# A nanobody against UPF0102 protein D0544_09950

The target was UPF0102 protein D0544_09950 from Pseudomonadota, taken as this sequence: MRWILKQKFNRGQLAENQALSFLQRQGLHLLTRNYAWRGGELDLVMETEGTIVFVEVRQRTSACYGTAQESLSSHKRQRLIQCAQHYLQTQQLCHKPCRFDVLAANGKPRSGQFDFDWIQNAITL

The starting binder was a nanobody of 119 residues: EVQLVESGGGLVQPGGSLRLSCAASGRTSSIYSVGWFRQAPGQEREFVALIRLSDGIIDYSDSAKGRFTISRDNAKNTVYLQMNSLKPEDTGVYFCAARQGPFSAMDYWGQGTQVTVSS

Folding the sequences together gives this model.
């Protein structure tokens, strides 16, 4: 049985696509997106000047100005770290410096466009 | 702090072998991974090999695969690079480097040891 339902418009996918375009205009190159391993997921994996940049894209509602650190549990952080390590091993990039950035999508996307706050090194060990 | 001291460099003919050693001292229990890098005159430093100490995962550059072997002796806090079938293009200063986290830059570097491959 083929499913007949069209895939719903995904606001997270819209924000992620615009985040990718934003980062590419900043000179970053895409390596992969939506990489998943053992319950962890990497939204965007980018590269700039020999550094691997793992980017989490988050939508913010108008009522909440939280930090990326406050939204990550220790279990979610550990799965993110393990997923990133697996990616680096599989791609033979374990020798590269890495960082974790957050790209916060701000505002209501009535026009379908997001503004981004780019928080470099938002997740540290 | 961590200190790294390389040894084993020297002059060798093409096709020869050398074994480099990287002896670590200081807070060695906090080292996450150790790597070898090399730099030829007028060129940027390039990756050669890396070993991750937590699980023994090894990574080689394309130029090192099949000729070089990275290994460790945890009792001596020493990492080795066995270099076989050496070519003139392997000439350069070889640096040992260490980092203390899975994602940090290599923050600890040795002074380097010269490897010269010439007939």
């Amino acid at each position: 049985m083929r499913w007949i339902l069209k895939q719903k418009f995904n606001r997270g996918q819209l924000a992620e696509n615009q985040a990718l375009s934003f980062l590419q205009r900043q000179g970053l190159h895409l390596l992969t997106r939506n990489y998943a391993w053992r319950g962890g997921e990497l939204d965007l994996v980018m590269e700039t000047e020999g550094t691997i940049v793992f980017v989490e894209v988050r939508q913010r509602t108008s009522a909440c100005y939280g930090t990326a650190q406050e939204s990550l549990s220790s279990h979610k952080r550990q799965r993110l770290i393990q997923c990133a390590q697996h990616y680096l091993q599989t791609q033979q990039l374990c020798h590269k410096p890495c960082r974790f950035d957050v790209l916060a999508a701000n505002g209501k996307p009535r026009s379908g466009q997001f503004d981004f706050d780019w928080i470099q090194n938002a997740i540290t060990l | 702090e961590v200190q790294l001291v390389e040894s084993g460099g020297g002059l060798v003919q093409p096709g020869g072998s050398l074994r480099l050693s990287c002896a670590a001292s200081g807070r060695t229990s906090s080292i996450y991974s150790v790597g070898w890098f090399r730099q030829a005159p007028g060129q940027e430093r390039e990756f050669v090999a890396l070993i991750r100490l937590s699980d023994g995962i090894i990574d080689y550059s394309d130029s090192a695969k099949g000729r070089f072997t990275i290994s460790r002796d945890n009792a001596k806090n020493t990492v080795y690079l066995q270099m076989n079938s050496l070519k003139p293009e392997d000439t350069g200063v070889y640096f040992c480097a260490a980092r203390q986290g899975p994602f940090s830059a290599m923050d600890y570097w040795g002074q380097g040891t010269q490897v010269t491959v010439s007939s």

The site combined a helical face of the target (Ile81, Ala84, Gln85, Leu88 and Gln89), the loop from Gln92 to Pro97, and a strand bearing Cys98 and Phe100, with Leu125 nearby. The nanobody met it mainly through two of its variable loops, CDR2 and CDR3. Residues are numbered sequentially along each chain, without an antibody numbering scheme.

Each step made one or more swaps in the baseline, the best design up to that point. All structures and changes in binding were computed, and none was measured.

## CDR2 and CDR3 across the site

Step 1 combined Ile57Leu, Phe103Ile and Ser104Leu, and versus the baseline the variant was predicted to bind worse. In CDR3, Phe103 had nestled among target Ile81, Ala84, Gln85, Leu88, Cys98, Phe100 and Leu125, its backbone hydrogen-bonded to that of Cys98. Binder Ile57 had rested on target Gln89, while Ser104 grazed target Pro97. The variant could not be placed reliably. Isoleucine may have filled the largely hydrophobic pocket less well than a phenyl ring, although the swaps were not separated.

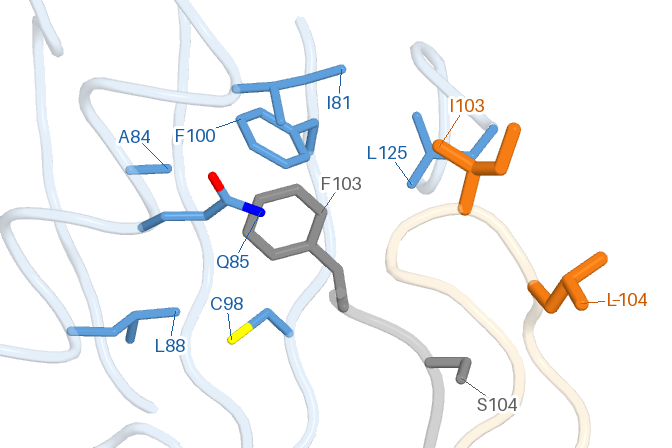
Phe103Ile and Ser104Leu laid onto the earlier pose near target Ile81, Leu88 and Phe100, with old side chains gray, new ones orange and target residues blue. Dashes in these pictures mark polar contacts in a single prediction; some don't hold up in repeat predictions, and the text doesn't count them.

Step 2, comprising Arg52Gln, Asp59Asn and Ser104Asp, was expected to improve binding. In CDR2, Asp59 had simply leaned on target Gln92. Asn59 added a hydrogen bond to it, packed against target Cys94 and bonded to the Cys94 backbone. The backbone of binder Tyr60 also gained a bond to target Gln92. Binder position 52 traded a faint contact with target Gln85 for one with Cys94, and position 104 stayed peripheral. An amide can donate hydrogen bonds where a carboxylate cannot, which suggests a contribution from Asn59 without isolating it. All three swaps were carried forward.

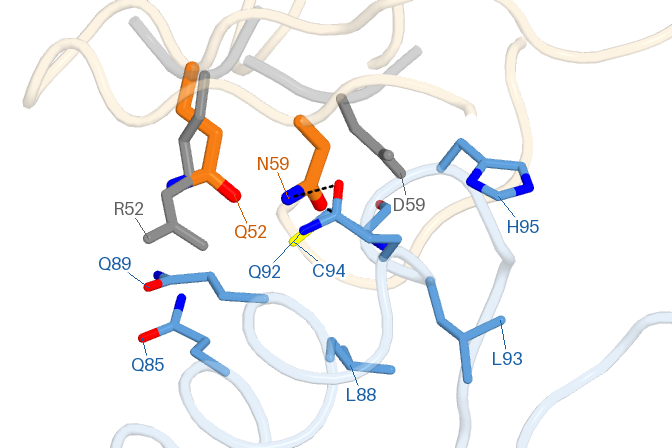
Asp59Asn and Arg52Gln, with target residues including Gln85, Gln92 and Cys94.

Step 3 paired Leu50Asp with Ile57Leu, and here the swaps sharply lowered predicted binding. Both lay in CDR2, where Leu50 had covered target Cys94 and His95, and Ile57 had met target Gln89. No dependable model of the complex emerged. A plausible cause was the cost of stripping water from a charged aspartate in a space that had held leucine, though a share for Ile57Leu could not be excluded. The baseline stood.

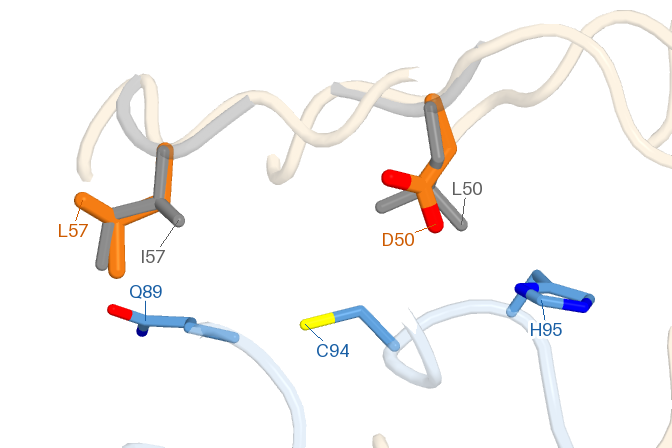
Leu50Asp and Ile57Leu laid onto the earlier pose beside target Gln89, Cys94 and His95.

Step 4 assessed Arg99Lys with Pro102Thr, and the modelled binding was far stronger than that of the baseline. In CDR3, Arg99 had bonded to the backbone of target Cys94 and Lys96, whereas Lys99 kept only the Cys94 bond. Binder Pro102 had scarcely reached target Gln85, but Thr102 packed against it and formed a hydrogen bond. Elsewhere, binder Asn59 gained bonds to the backbone of target Gln89 and Leu93, and binder Met106 settled on target His95. Removing the rigid proline may have helped the loop seat itself, but the gain belonged to the pair, and both were kept.

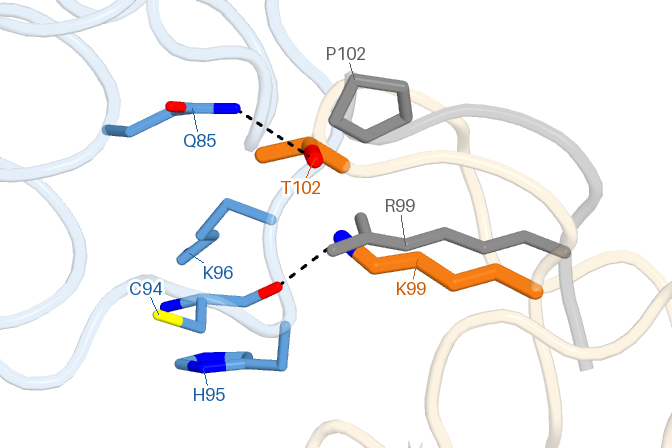
Arg99Lys and Pro102Thr with target Gln85, Cys94, His95 and Lys96.

## Around the target loop and strand

In step 5, Leu50Met, when placed in the baseline, shifted predicted binding very unfavorably. Methionine still lay against target Cys94 and His95, as leucine had. However, binder Asn59 lost its packing on target Gln92 and its bonds to the backbone of Leu93 and Cys94. Because this swap came alone, it suggested that the compact, branched shape of leucine helped position the rest of CDR2, and that hydrophobicity was not enough. Leu50 stayed.

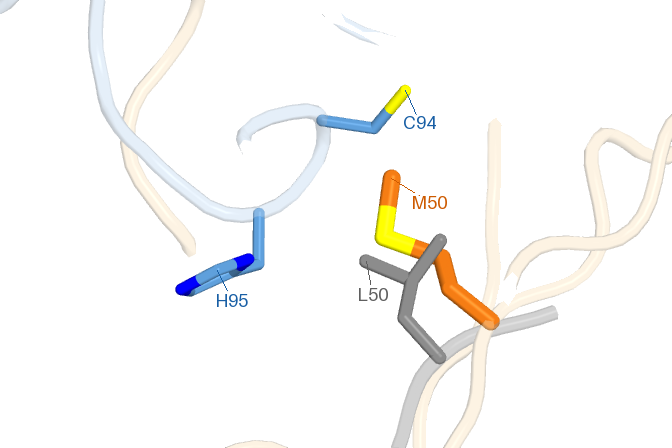
Leu50Met beside target Cys94 and His95.

Step 6 introduced Lys99Thr, Phe103Tyr and Asp104Tyr, and compared with the baseline the variant was computed to bind far worse. Its position on the target was uncertain, so only the old CDR3 contacts offered clues. Threonine was probably too short to reproduce the bond from Lys99 to the target Cys94 backbone, and Tyr103 would have brought a hydroxyl into a mostly nonpolar pocket. Binder Asp104 had only brushed target Lys96 and Pro97. None of the swaps was retained.

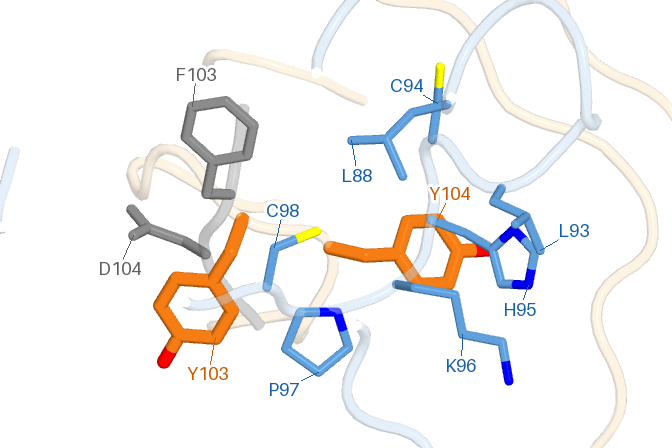
Phe103Tyr and Asp104Tyr laid onto the earlier pose, with target Leu88 and Leu93 through Cys98.

Step 7, consisting of Tyr32Lys, Asn59Val and Phe103Ile, was expected to weaken binding greatly. Tyr32 in CDR1 had by then only a marginal contact with target Gln85, but binder Asn59 had bonded to the target backbone at Gln89, Leu93 and Cys94. A valine side chain cannot make such bonds, and isoleucine at 103 removed the ring from the pocket. Either loss might explain why no trustworthy arrangement was found. The baseline was unchanged.

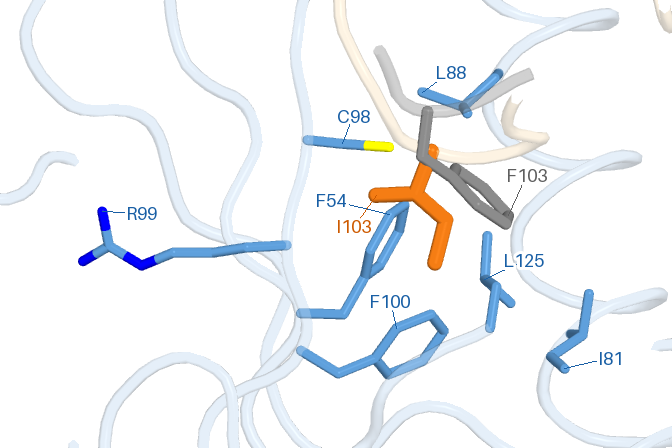
Phe103Ile with target residues including Phe54, Ile81, Leu88 and Phe100.

## The target helix and the interface rim

Step 8 made the single swap Ile57Val, which here kept predicted binding steady. Valine packed against target Gln89 as isoleucine had, so the extra carbon of isoleucine apparently added little at this CDR2 position. With no gain, the baseline retained Ile57.

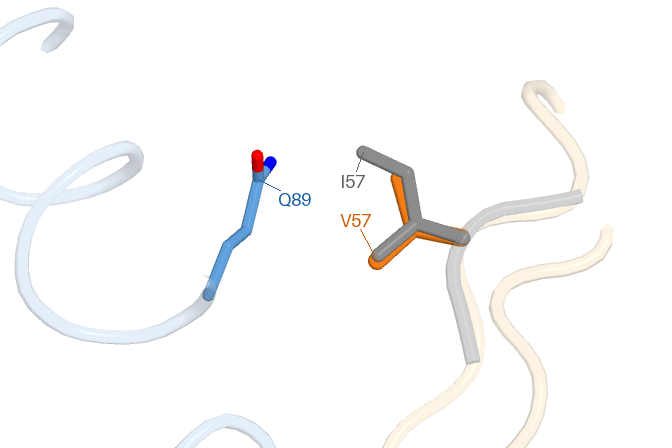
Ile57Val beside target Gln89.

Step 9 examined Asp107Glu, whose computed binding was stronger than that of the baseline. Neither residue made a lasting contact with the target from this part of CDR3. The swap preserved the negative charge and lengthened the side chain by a methylene group, but the contacts did not explain the gain. Glu107 was carried forward.

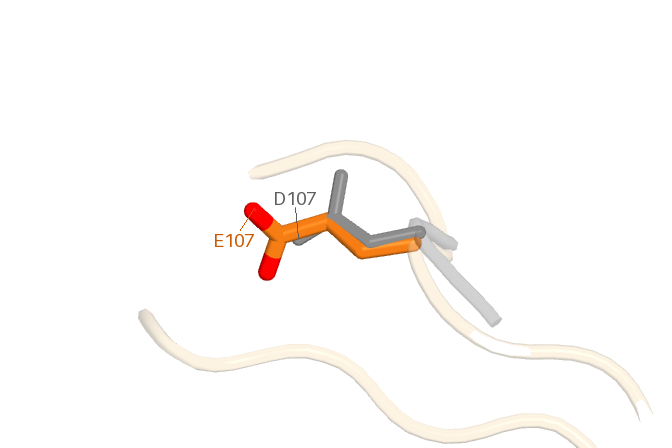
Asp107Glu, with no target residue close enough to be drawn.

In step 10, placing Ile57Leu, Ile58Thr and Thr102Tyr in the baseline shifted modelled binding favorably. Binder Thr102 had engaged only target Gln85, whereas Tyr102 packed on both Gln85 and Leu88 and bonded to the Gln85 backbone. In CDR2, Leu57 drew away from target Gln89, while position 58 exchanged a glancing contact with target Gln92 for a bond from its own backbone to Gln89. Binder Asn59 lost its bond to the Gln89 backbone. Broader coverage of the helix by the aromatic ring may have helped, as may the CDR2 rearrangement. All three swaps entered the baseline.

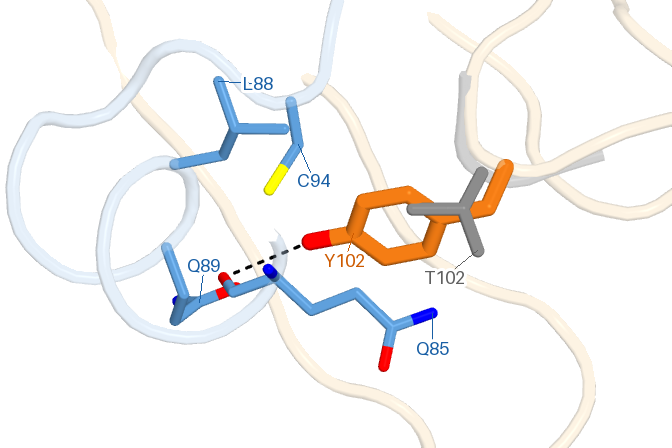
Thr102Tyr with target Gln85, Leu88, Gln89 and Cys94.

## The pocket between helix and strand

Step 11 brought together Leu57Ala, Asn59Pro and Phe103Leu, and against the baseline the variant was predicted to bind far worse. It adopted no convincing position on the target. Binder Leu57 had hardly touched target Gln89, so the other swaps were the likelier causes. Proline lacked the amide of Asn59, which had bonded to target Gln89 and the backbone of Leu93 and Cys94, and leucine offered the pocket less surface than phenylalanine. The swaps were discarded.

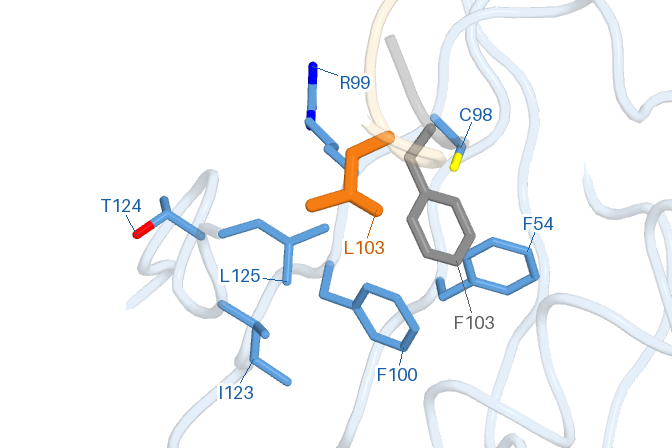
Phe103Leu with target residues including Phe54, Cys98, Phe100 and Leu125.

Step 12, Phe103Ile with Asp104Val, was expected to weaken binding severely. Binder Phe103 had occupied the pocket, while Asp104 had skimmed target Lys96 and Pro97, and the variant's contacts could not be modelled with confidence. CDR2 was unaltered, which strengthened the suspicion that a branched aliphatic side chain could not replace the ring. Loss of the neighboring aspartate may also have mattered. Neither swap was kept.

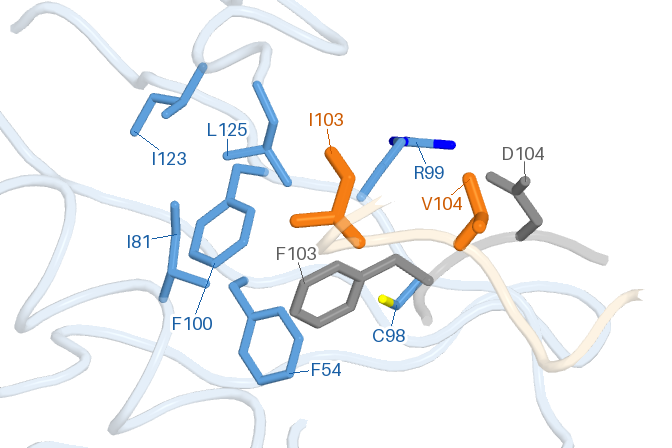
Phe103Ile and Asp104Val with target residues including Ile81, Cys98, Phe100 and Leu125.

## The pocket and its flanks

Step 13 joined Leu50Phe, Leu57Ile and Tyr102Gln, and here predicted binding fell steeply. Binder Phe50 still met target Cys94 and His95, and position 57 remained only loosely in touch with target Gln89. Gln102 hydrogen-bonded to target Gln85 but gave up the tyrosine's packing on Gln85 and Leu88. Binder Phe103 also lost its packing on Gln85, although Asn59 regained its bond to the target Gln89 backbone. Thinner coverage of the helix, crowding at position 50, or both could have been responsible. The baseline held.

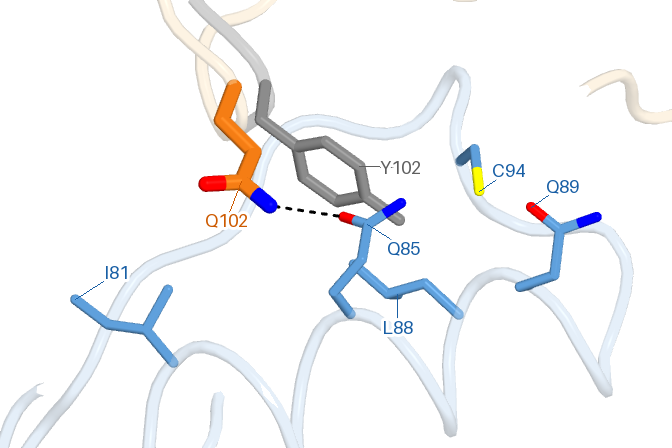
Tyr102Gln with target Ile81, Gln85, Leu88, Gln89 and Cys94.

Step 14 assessed Gln52Phe, Leu57His and Asp104Tyr, and the computed binding was weaker than that of the baseline. Faint CDR2 contacts became closer: Phe52 packed on target Cys94, and His57 packed on and bonded to target Gln89. Binder Asp62 gained bonds to target Gln92, and Asn59 to the target Gln89 backbone, while Tyr104 remained at the edge of target Lys96 and Pro97. However, binder Leu50 left target His95, Asn59 lost its bond to the target Leu93 backbone, and Tyr60 lost its bond to target Gln92. The new contacts may have displaced more valuable ones, and the variant was dropped.

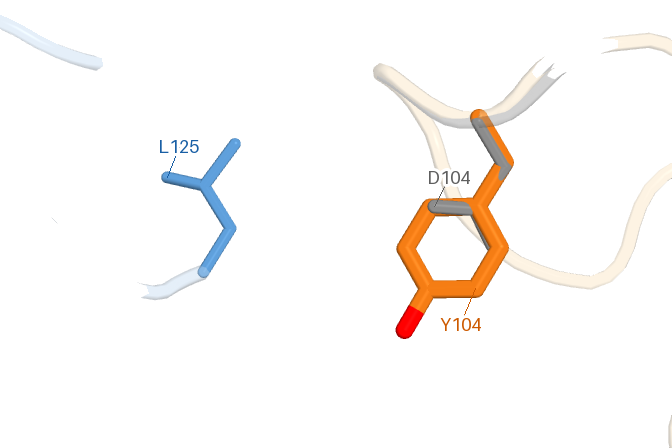
Asp104Tyr with target Leu125.

In step 15, Thr58Asp, Tyr102Arg and Asp104Asn, when placed in the baseline, shifted predicted binding unfavorably. Binder position 58 lost its backbone bond to target Gln89 and had no stable contact left, though Asn59 picked up a bond to the Gln89 backbone. Arg102 packed on and bonded to target Gln85 but missed Leu88, and binder Phe103 again lost its packing on Gln85. Asn104 was as peripheral as aspartate. The pattern fitted a preference for a ring at 102 without proving it, and the baseline remained.

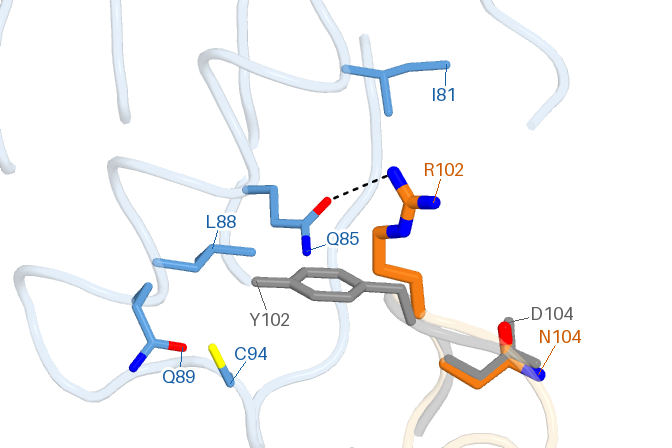
Tyr102Arg and Asp104Asn with target residues including Gln85, Leu88 and Gln89.

Step 16 combined Tyr102Ser, Phe103Ile and Asp104Glu, and versus the baseline the variant was modelled to bind far worse. It had no reliable placement on the target. The charge at binder position 104 was preserved, but CDR3 lost both the ring lying on target Gln85 and Leu88 and the ring filling the pocket. The smaller replacements probably left too little packing surface, and the swaps were rejected.

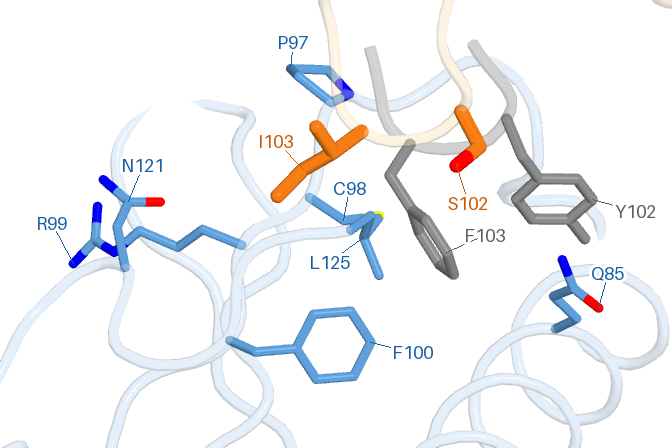
Phe103Ile and Tyr102Ser laid onto the earlier pose, with target residues including Gln85, Cys98, Phe100 and Leu125.

## The whole interface

The best design came from step 10 and was predicted to bind far better than the starting nanobody, with a confidently modelled interface. It carried Arg52Gln, Ile57Leu, Ile58Thr, Asp59Asn, Arg99Lys, Pro102Tyr, Ser104Asp and Asp107Glu.

Its sequence was: EVQLVESGGGLVQPGGSLRLSCAASGRTSSIYSVGWFRQAPGQEREFVALIQLSDGLTNYSDSAKGRFTISRDNAKNTVYLQMNSLKPEDTGVYFCAAKQGYFDAMEYWGQGTQVTVSS

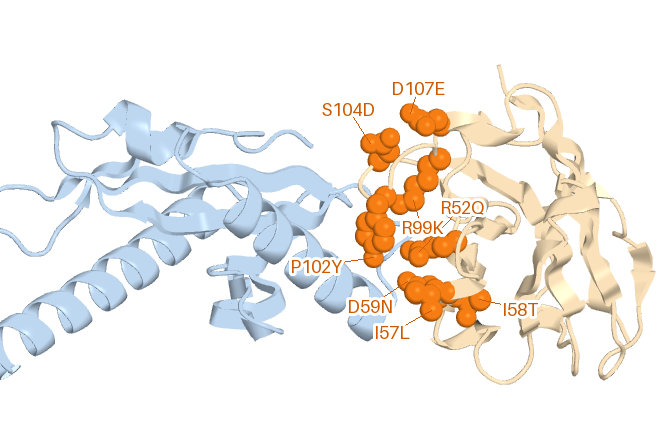
The whole final complex, with the target pale blue, the binder pale orange and side chains that differ from the start as orange spheres.

The predictions favored a binder that filled the pocket between helix and strand with Phe103 and covered target Gln85 and Leu88 with an aromatic residue such as Tyr102. Along the target loop, they favored a compact Leu50 against Cys94 and His95, with the hydrogen-bond donors Asn59 and Lys99 reaching the target backbone. Binder Phe37, Phe47 and Met106 completed the packing around target His95. At the rim, binder position 57 accepted isoleucine, valine or leucine, and glutamate was preferred to aspartate at 107 for reasons that remained unclear.

The predictions argued against a charged, longer or bulkier replacement for Leu50, against removing the amide at 59, and against aliphatic or hydroxyl-bearing replacements for Phe103. Among these, only Leu50Met was tested alone, so the other cautions rested on consistent losses in predicted binding across combined swaps.